# Side-chain choices in a minibinder against 1-acyl-sn-glycerol-3-phosphate acyltransferase

The target was 1-acyl-sn-glycerol-3-phosphate acyltransferase from Clostridia.

Target sequence: MLYTIGKILFSIIFSLLFKWEITGAENIPDKGPLIICSNHISWWDPPLVGCSIKRRIYFMAKEELFKNPILGYILKAVGAFPIKRGEADRKAIRKSLEILEQAKVLGLFPEGTRSKTGELQKPEPGVALIALKSNAQILPVAIKGPYKLFKPVKVIVGKPYRLSYSGGKLTTQILQQYSKQIMEKIKLLLGT

Starting binder sequence: SRPGESPKEEMERKIVSYLLNMLADFLREEYDKGIANGELTGAEARLTLRMIRTLRRMAAALQ

Predicted structure:
Amino acid sequence: MLYTIGKILFSIIFSLLFKWEITGAENIPDKGPLIICSNHISWWDPPLVGCSIKRRIYFMAKEELFKNPILGYILKAVGAFPIKRGEADRKAIRKSLEILEQAKVLGLFPEGTRSKTGELQKPEPGVALIALKSNAQILPVAIKGPYKLFKPVKVIVGKPYRLSYSGGKLTTQILQQYSKQIMEKIKLLLGT
Amino acid sequence: SRPGESPKEEMERKIVSYLLNMLADFLREEYDKGIANGELTGAEARLTLRMIRTLRRMAAALQ
């Protein structure tokens, strides 16, 4: 119920006040495990992506937000799960893999943090690790901002694809290269 | 609580009230930025303020 209410409220706001535009929605797989990878420019990004994609999306949220009993309940009800920010957050990786094993949709921001300038940042290697271990399809999504009232914000959905790696042990350097490939697909969608 | 309302229904009502106020707060931030930057027409400013007021009235009705 809360997910549907939130989706309706944000869809109204985005449609009326932000001139929300979506292209490529036909590219979204109807079922199966899916990793949505998007650039991150605003706190508006998770609800915007959630409204733009018909499948329910599970996002990470800062652990401290769950300490508030009302906000924590809202976050859990909309499919958010807690994360401590850091390179080796094994609990967040394990939860991500569990979601994908259930053939659900995981939303990731490969940059790890919001870009204050709107420019793409160096991606985190964890996104590639999750993609390779899950064998889920990756759906690159570009958010073309900025968010300004009565100015368009655009969501551009790319084509799904899979990572594969048949070499030796997965090193951080290998994971960074695959994460950069994901970011390059997002960059192409931004219309460079 | 309200007559005939379960504890779950009461919690959900208060959560929706909180969400509506949070959304109104976020829209007020965007409104203030738009005014400061001269980016809103009079009609756009009035529409945004009307949306904020509506969200707060709905939130108050659910408390």
């Amino acid at each position: 119920m809360l997910y549907t209410i939130g989706k309706i409220l944000f869809s109204i706001i985005f449609s009326l006040l932000f001139k929300w535009e979506i292209t490529g929605a036909e590219n979204i797989p109807d079922k199966g495990p899916l990793i949505i990878c998007s650039n991150h420019i605003s706190w508006w990004d998770p609800p915007l992506v959630g409204c733009s994609i018909k499948r329910r999306i599970y996002f990470m949220a800062k652990e401290e937000l769950f300490k508030n009993p009302i906000l924590g309940y809202i976050l859990k009800a909309v499919g958010a799960f807690p994360i401590k920010r850091g390179e080796a957050d094994r609990k967040a990786i394990r939860k991500s893999l569990e979601i994908l094993e259930q053939a659900k949709v995981l939303g990731l921001f490969p940059e790890g943090t919001r870009s204050k300038t709107g420019e793409l940042q160096k991606p985190e290697p964890g996104v590639a690790l999750i993609a390779l271990k899950s064998n889920a399809q990756i759906l690159p999504v570009a958010i073309k901002g900025p968010y300004k009232l009565f100015k368009p914000v655009k969501v551009i959905v790319g084509k799904p694809y899979r990572l594969s790696y048949s070499g030796g042990k997965l090193t951080t350097q290998i994971l960074q290269q695959y994460s950069k490939q994901i970011m390059e697909k997002i960059k192409l969608l931004l219309g460079t | 609580s309200r007559p005939g309302e379960s504890p779950k229904e009461e919690m959900e009502r208060k959560i929706v009230s909180y969400l509506l106020n949070m959304l109104a707060d976020f829209l007020r931030e965007e409104y203030d930025k738009g005014i400061a930057n001269g980016e809103l027409t009079g009609a756009e400013a009035r529409l945004t303020l009307r949306m904020i007021r509506t969200l707060r009235r709905m939130a108050a009705a659910l408390q």

All structures and binding effects described here were computed rather than measured, and they may be mistaken.

## The binder's glutamates and the target loop around Leu149

The first design carried the binder mutations Glu30→Tyr + Glu44→Ile and underperformed the starting sequence in silico. Originally, Glu30 in the binder's first helix lay against target Leu149, and Glu44 in its second helix lay against target Phe150. With both acids replaced by uncharged, more hydrophobic residues, the binder could not be placed reliably on the target, and neither mutation could be blamed alone. The starting sequence remained the parent, the best design so far and the one on which new mutations were made.

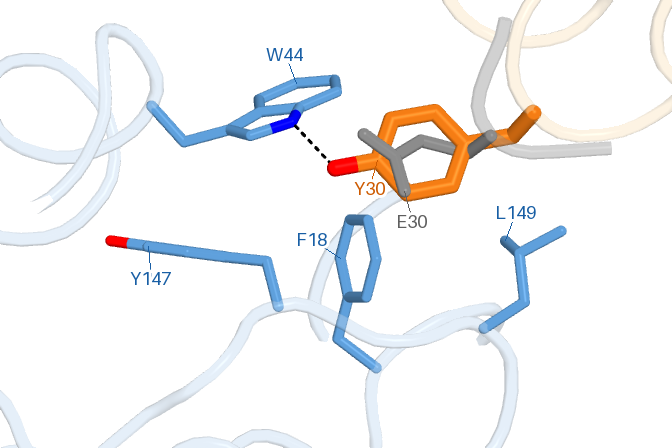
Binder Glu30→Tyr is shown with the old side chain in gray, the new one in orange, and target Phe18, Trp44, Tyr147 and Leu149 in blue. These views use one predicted model apiece and draw its polar contacts as dashes; some don't hold up in repeat predictions, and the text doesn't count them.

Predicted affinity also fell with Glu30→Asp. Aspartate keeps the negative charge but is shorter by a methylene group, so the reach that brought binder Glu30 to target Leu149 may have mattered. The modelled complex was too uncertain to confirm this, and the mutation was dropped.

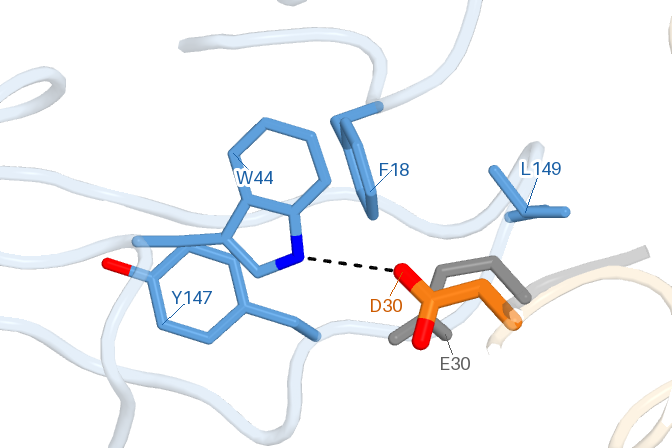
Binder Glu30→Asp is shown with target Phe18, Trp44, Tyr147 and Leu149.

The design with Glu39→Trp + Glu44→Ile was less likely to bind than the parent, by the model. Glu39, in the loop joining the binder's helices, had formed a salt bridge with target Lys148, which tryptophan cannot do. The binder residue facing target Phe150 changed as well, and no dependable binding arrangement emerged to help separate the effects. Neither mutation was kept.

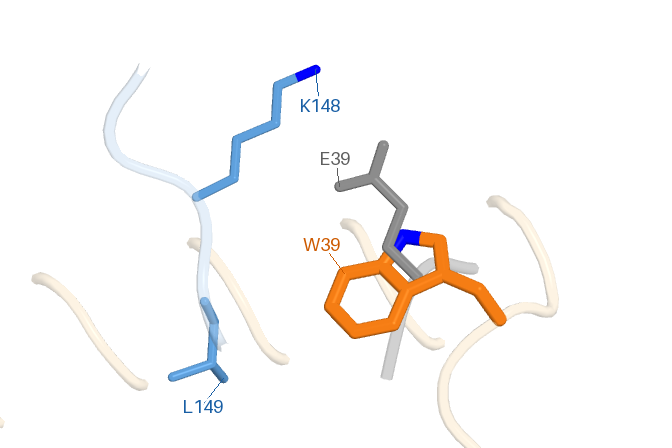
Binder Glu39→Trp appears beside target Lys148 and Leu149.

Glu44→Phe, made alone, underperformed in silico. An aromatic ring might seem a natural partner for target Phe150, against which the binder's glutamate had rested, but the prediction gave no trustworthy picture of such a pairing. The cause remained unclear, and the parent kept Glu44.

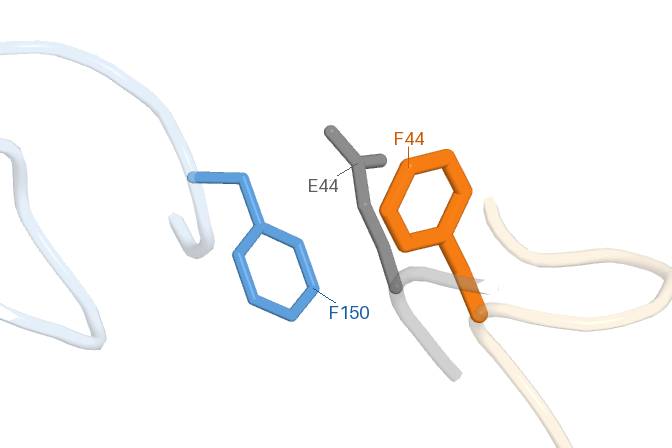
Binder Glu44→Phe appears beside target Phe150.

With Glu39→Val, predicted affinity fell, and the parent again stood. Valine is much smaller than tryptophan but equally unable to pair with the positive charge of target Lys148. Loss of the salt bridge was therefore a plausible explanation for both substitutions, although this binder's position on the target was also uncertain.

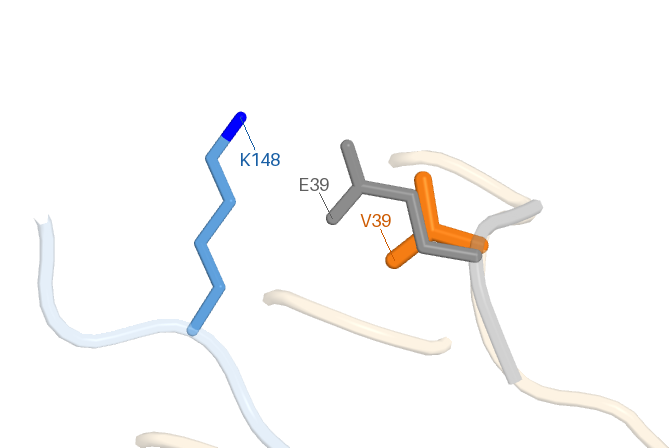
Binder Glu39→Val is drawn with target Lys148.

## The hydrophobic centre and its rim at target Phe150

Leu27→Val outperformed the parent in silico by a wide margin. In the binder's first helix, Leu27 had touched target Ile13 and Leu17, whereas the shorter valine touched only Leu17. Elsewhere, binder Leu19 came against target Leu9, and binder Glu30 settled against target Trp44 and formed a hydrogen bond with it, while binder Leu47 parted from target Leu17. The smaller side chain may have let the helix seat better along the target. This design became the parent.

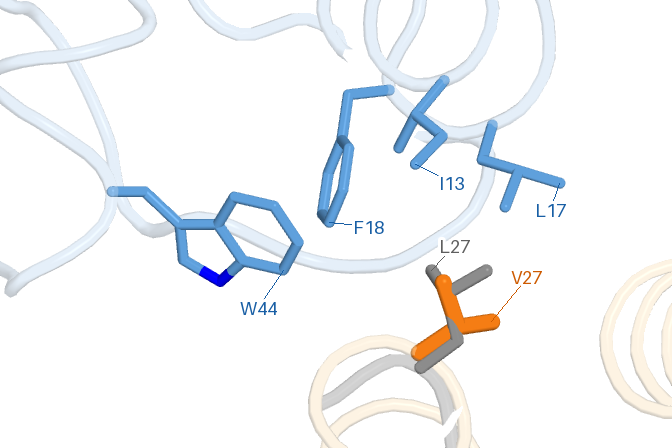
Binder Leu27→Val is shown among target Ile13, Leu17, Phe18 and Trp44.

Predicted affinity rose further with Phe26→Met. The binder's phenylalanine had lain against target Trp43 and Trp44, while methionine met Phe10 and Trp44. Binder Leu23 also gained contact with target Trp44, and binder Met51 with target Ile13. A flexible, unbranched chain probably fitted among the target's aromatic rings more easily than a rigid ring did. Met26 was carried forward with Val27.

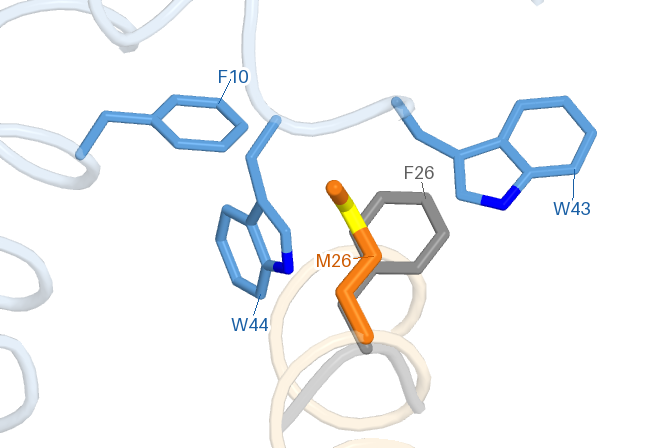
Binder Phe26→Met is drawn with target Phe10, Trp43 and Trp44.

Glu44→Met made the design far less likely to bind, by the model, and was discarded. Methionine still touched target Phe150, and binder Met51 gained contact with target Leu17. However, binder Glu30 and Leu40 lost the contacts they made in the current parent with target Phe18 and Leu149, respectively. This suggested a looser fit against the target's loops, though it did not fully account for so large a drop. As with phenylalanine, a hydrophobic residue here did not profit from having a hydrophobic neighbour.

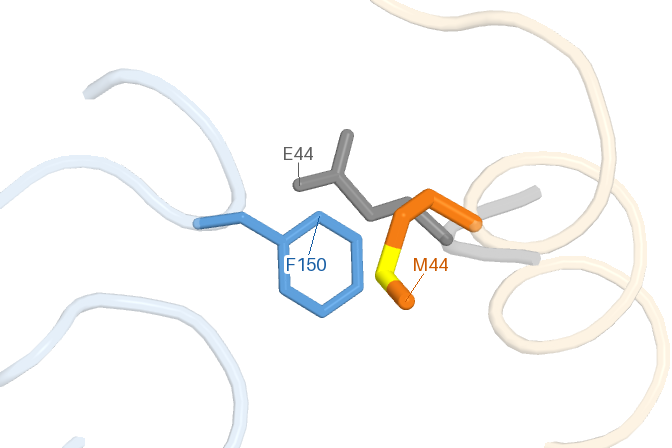
Binder Glu44→Met appears next to target Phe150.

The combination Leu23→Ile + Met51→Val outperformed the parent in silico. Binder Ile23 kept the leucine's contacts with target Leu9, Phe10 and Ile13 but no longer reached Trp44. In the binder's second helix, Val51 rested on target Leu17, whereas Met51 had rested on Ile13. These compact, β-branched side chains may have matched the target helix better, but their separate contributions were unknown. Both passed into the new parent.

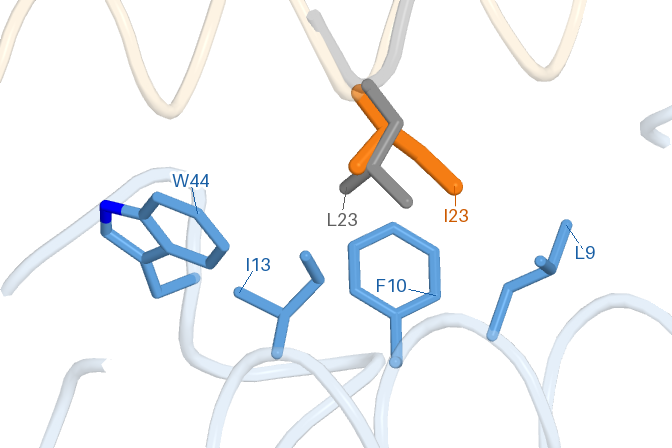
Binder Leu23→Ile is shown with target Leu9, Phe10, Ile13 and Trp44.

## The contact face of the binder's first helix

Predicted affinity fell when the parent received Met26→Ile. In this parent, binder Met26 contacted target Phe10, Trp43 and Trp44. Isoleucine retained the tryptophans but lost Phe10, presumably because its shorter, branched chain could not extend as far. Hydrophobicity alone seemed insufficient, and methionine stayed.

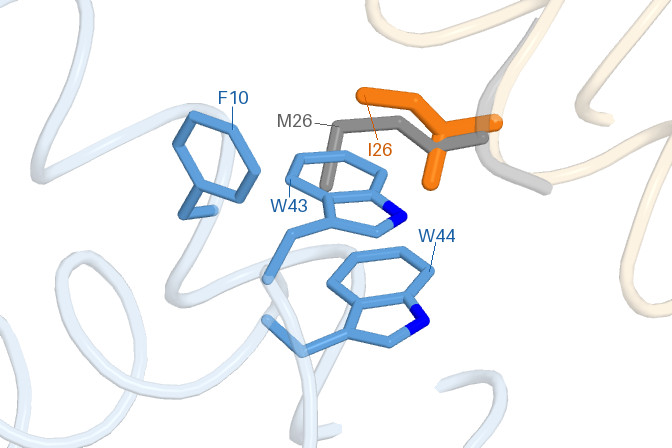
Binder Met26→Ile is drawn with target Phe10, Trp43 and Trp44.

Met26→Tyr likewise underperformed in silico and was set aside. Like the original phenylalanine, tyrosine touched target Trp43 and Trp44 without engaging Phe10, and a new contact between binder Met11 and target Tyr73 did not compensate. Phenylalanine, isoleucine and tyrosine all missed target Phe10, which supported the inference that reaching it gave methionine its advantage.

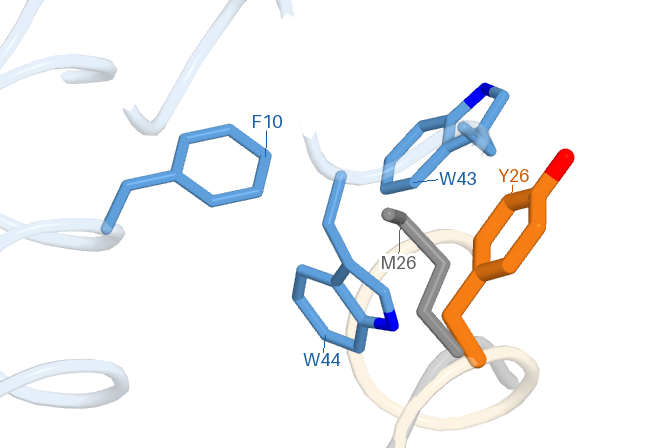
Binder Met26→Tyr appears with target Phe10, Trp43 and Trp44.

Tyr18→Phe left predicted affinity essentially unchanged. With or without its hydroxyl group, the binder's ring lay against Ile70, Leu71 and Ile74 on a target helix. The ring therefore appeared to supply the useful packing on this aliphatic patch. With nothing gained, the parent retained Tyr18.

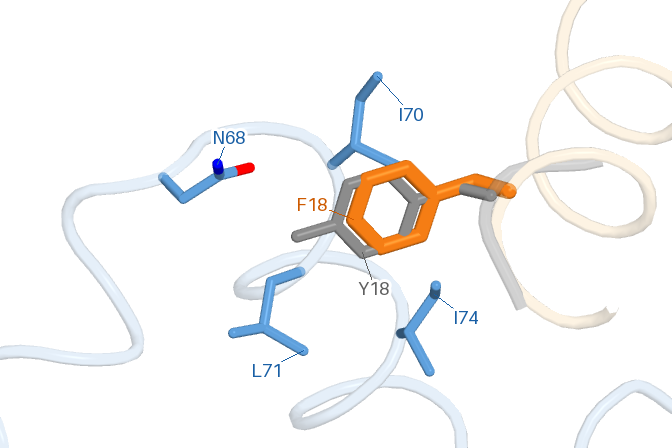
Binder Tyr18→Phe is shown with target Asn68, Ile70, Leu71 and Ile74.

By the model, the Ile23→His design was less likely to bind. Histidine had the same target neighbours as isoleucine, namely Leu9, Phe10 and Ile13, but nearby binder Met26 lost touch with target Trp43. Burying a polar imidazole ring among nonpolar side chains probably cost hydrogen bonds to water that the target could not replace. Ile23 was retained.

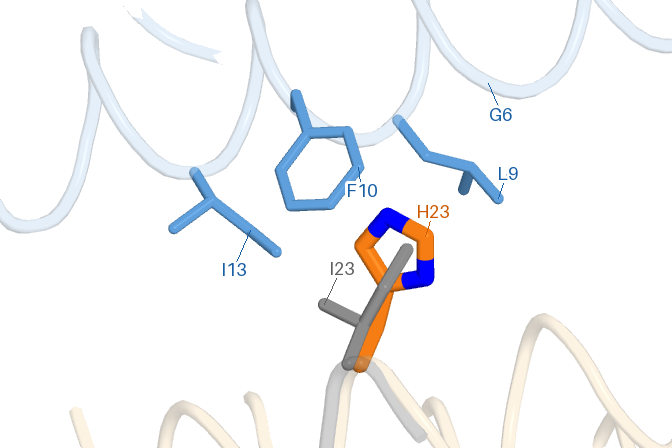
Binder Ile23→His is drawn among target Gly6, Leu9, Phe10 and Ile13.

Met22→Val performed about as well as the parent in silico. Binder Met22 had only grazed target Leu71, and valine made no consistent contact with the target. A side chain on the fringe of the interface apparently had little to lose by being shortened. The mutation was not adopted.

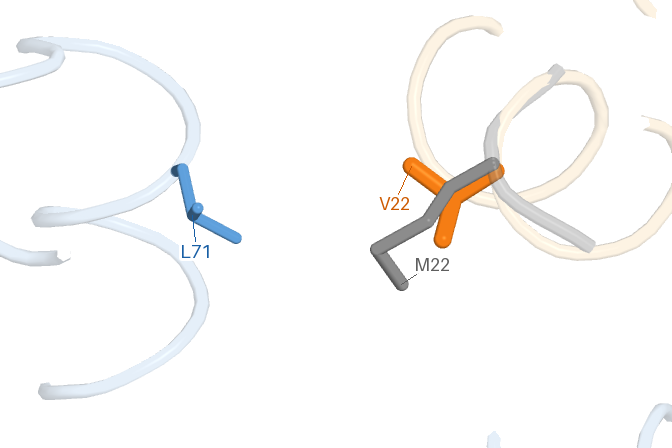
Binder Met22→Val appears with target Leu71.

With Glu30→Met, predicted affinity held roughly steady. Binder Glu30 had lain against target Trp44 and Leu149 and formed a hydrogen bond to Trp44. Methionine gave up that bond but spread across target Phe18, Trp44, Tyr147, Lys148 and Leu149, so broader packing may have offset the lost polar interaction. Together with the aspartate result in an earlier parent, this suggested that a long, flexible side chain mattered more here than charge. Glu30 stayed in the parent.

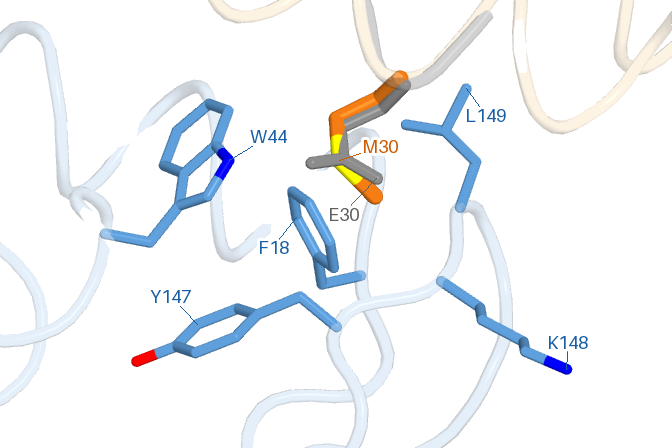
Binder Glu30→Met is shown with target Phe18, Trp44, Tyr147, Lys148 and Leu149.

Ile15→Ala raised predicted affinity. Despite its small size, binder Ala15 still touched target Leu2, Tyr73 and Ile74. About a helical turn away, binder Met11 gained contacts with target Ile70 and Tyr73, and binder Glu12 formed a hydrogen bond to Tyr73. As at binder position 27, removing bulk seemed to let neighbouring residues approach the target. The mutation was kept.

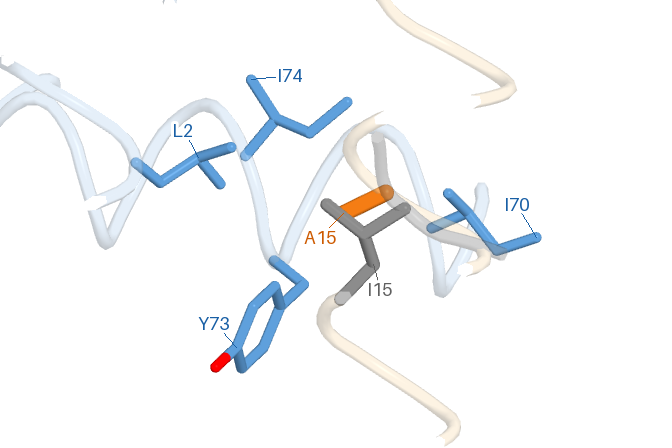
Binder Ile15→Ala is drawn with target Leu2, Ile70, Tyr73 and Ile74.

## The interface as a whole

The best design combined Ile15→Ala + Leu23→Ile + Phe26→Met + Leu27→Val + Met51→Val. It far outperformed the starting sequence in silico, and its interface was predicted with confidence.

Final binder sequence: SRPGESPKEEMERKAVSYLLNMIADMVREEYDKGIANGELTGAEARLTLRVIRTLRRMAAALQ

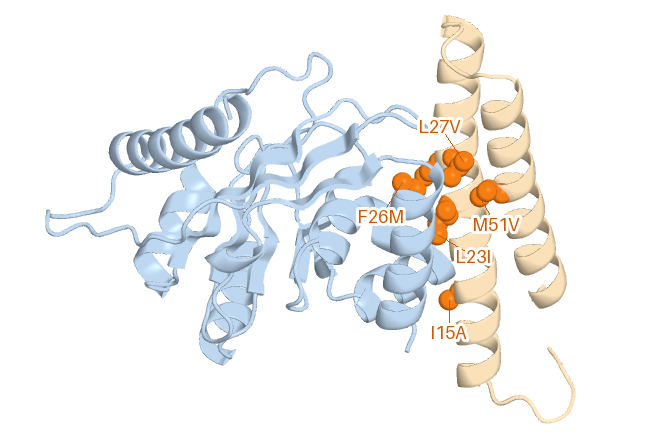
The whole final complex is shown with the target in pale blue, the binder in pale orange, and the side chains that differ from the start as orange spheres.

The predictions favored a largely hydrophobic face on the binder's first helix, with each side chain sized to its site. Binder Met11, Ala15 and an aromatic ring at position 18 covered the target patch around Ile70, Tyr73 and Ile74, supported by a hydrogen bond from binder Glu12. Binder Leu19, Leu20, Ile23 and Val27, joined by Val51 from the second helix, followed the target helix from Leu9 to Leu17. Smaller residues were preferred at binder positions 15 and 27, and flexible methionine at 26, where it spanned target Phe10, Trp43 and Trp44.

Against the target's loops, the predictions favored a long side chain at binder position 30, either glutamate or methionine, and glutamate at 39 to pair with target Lys148. Binder Leu40, Glu44 and Leu47 together enclosed target Phe150. The binder choices to avoid, by the model, were extra bulk at 15 or 27, polar histidine at 23, a branched or aromatic residue at 26, short aspartate at 30, and hydrophobic replacements for the glutamates at 39 and 44.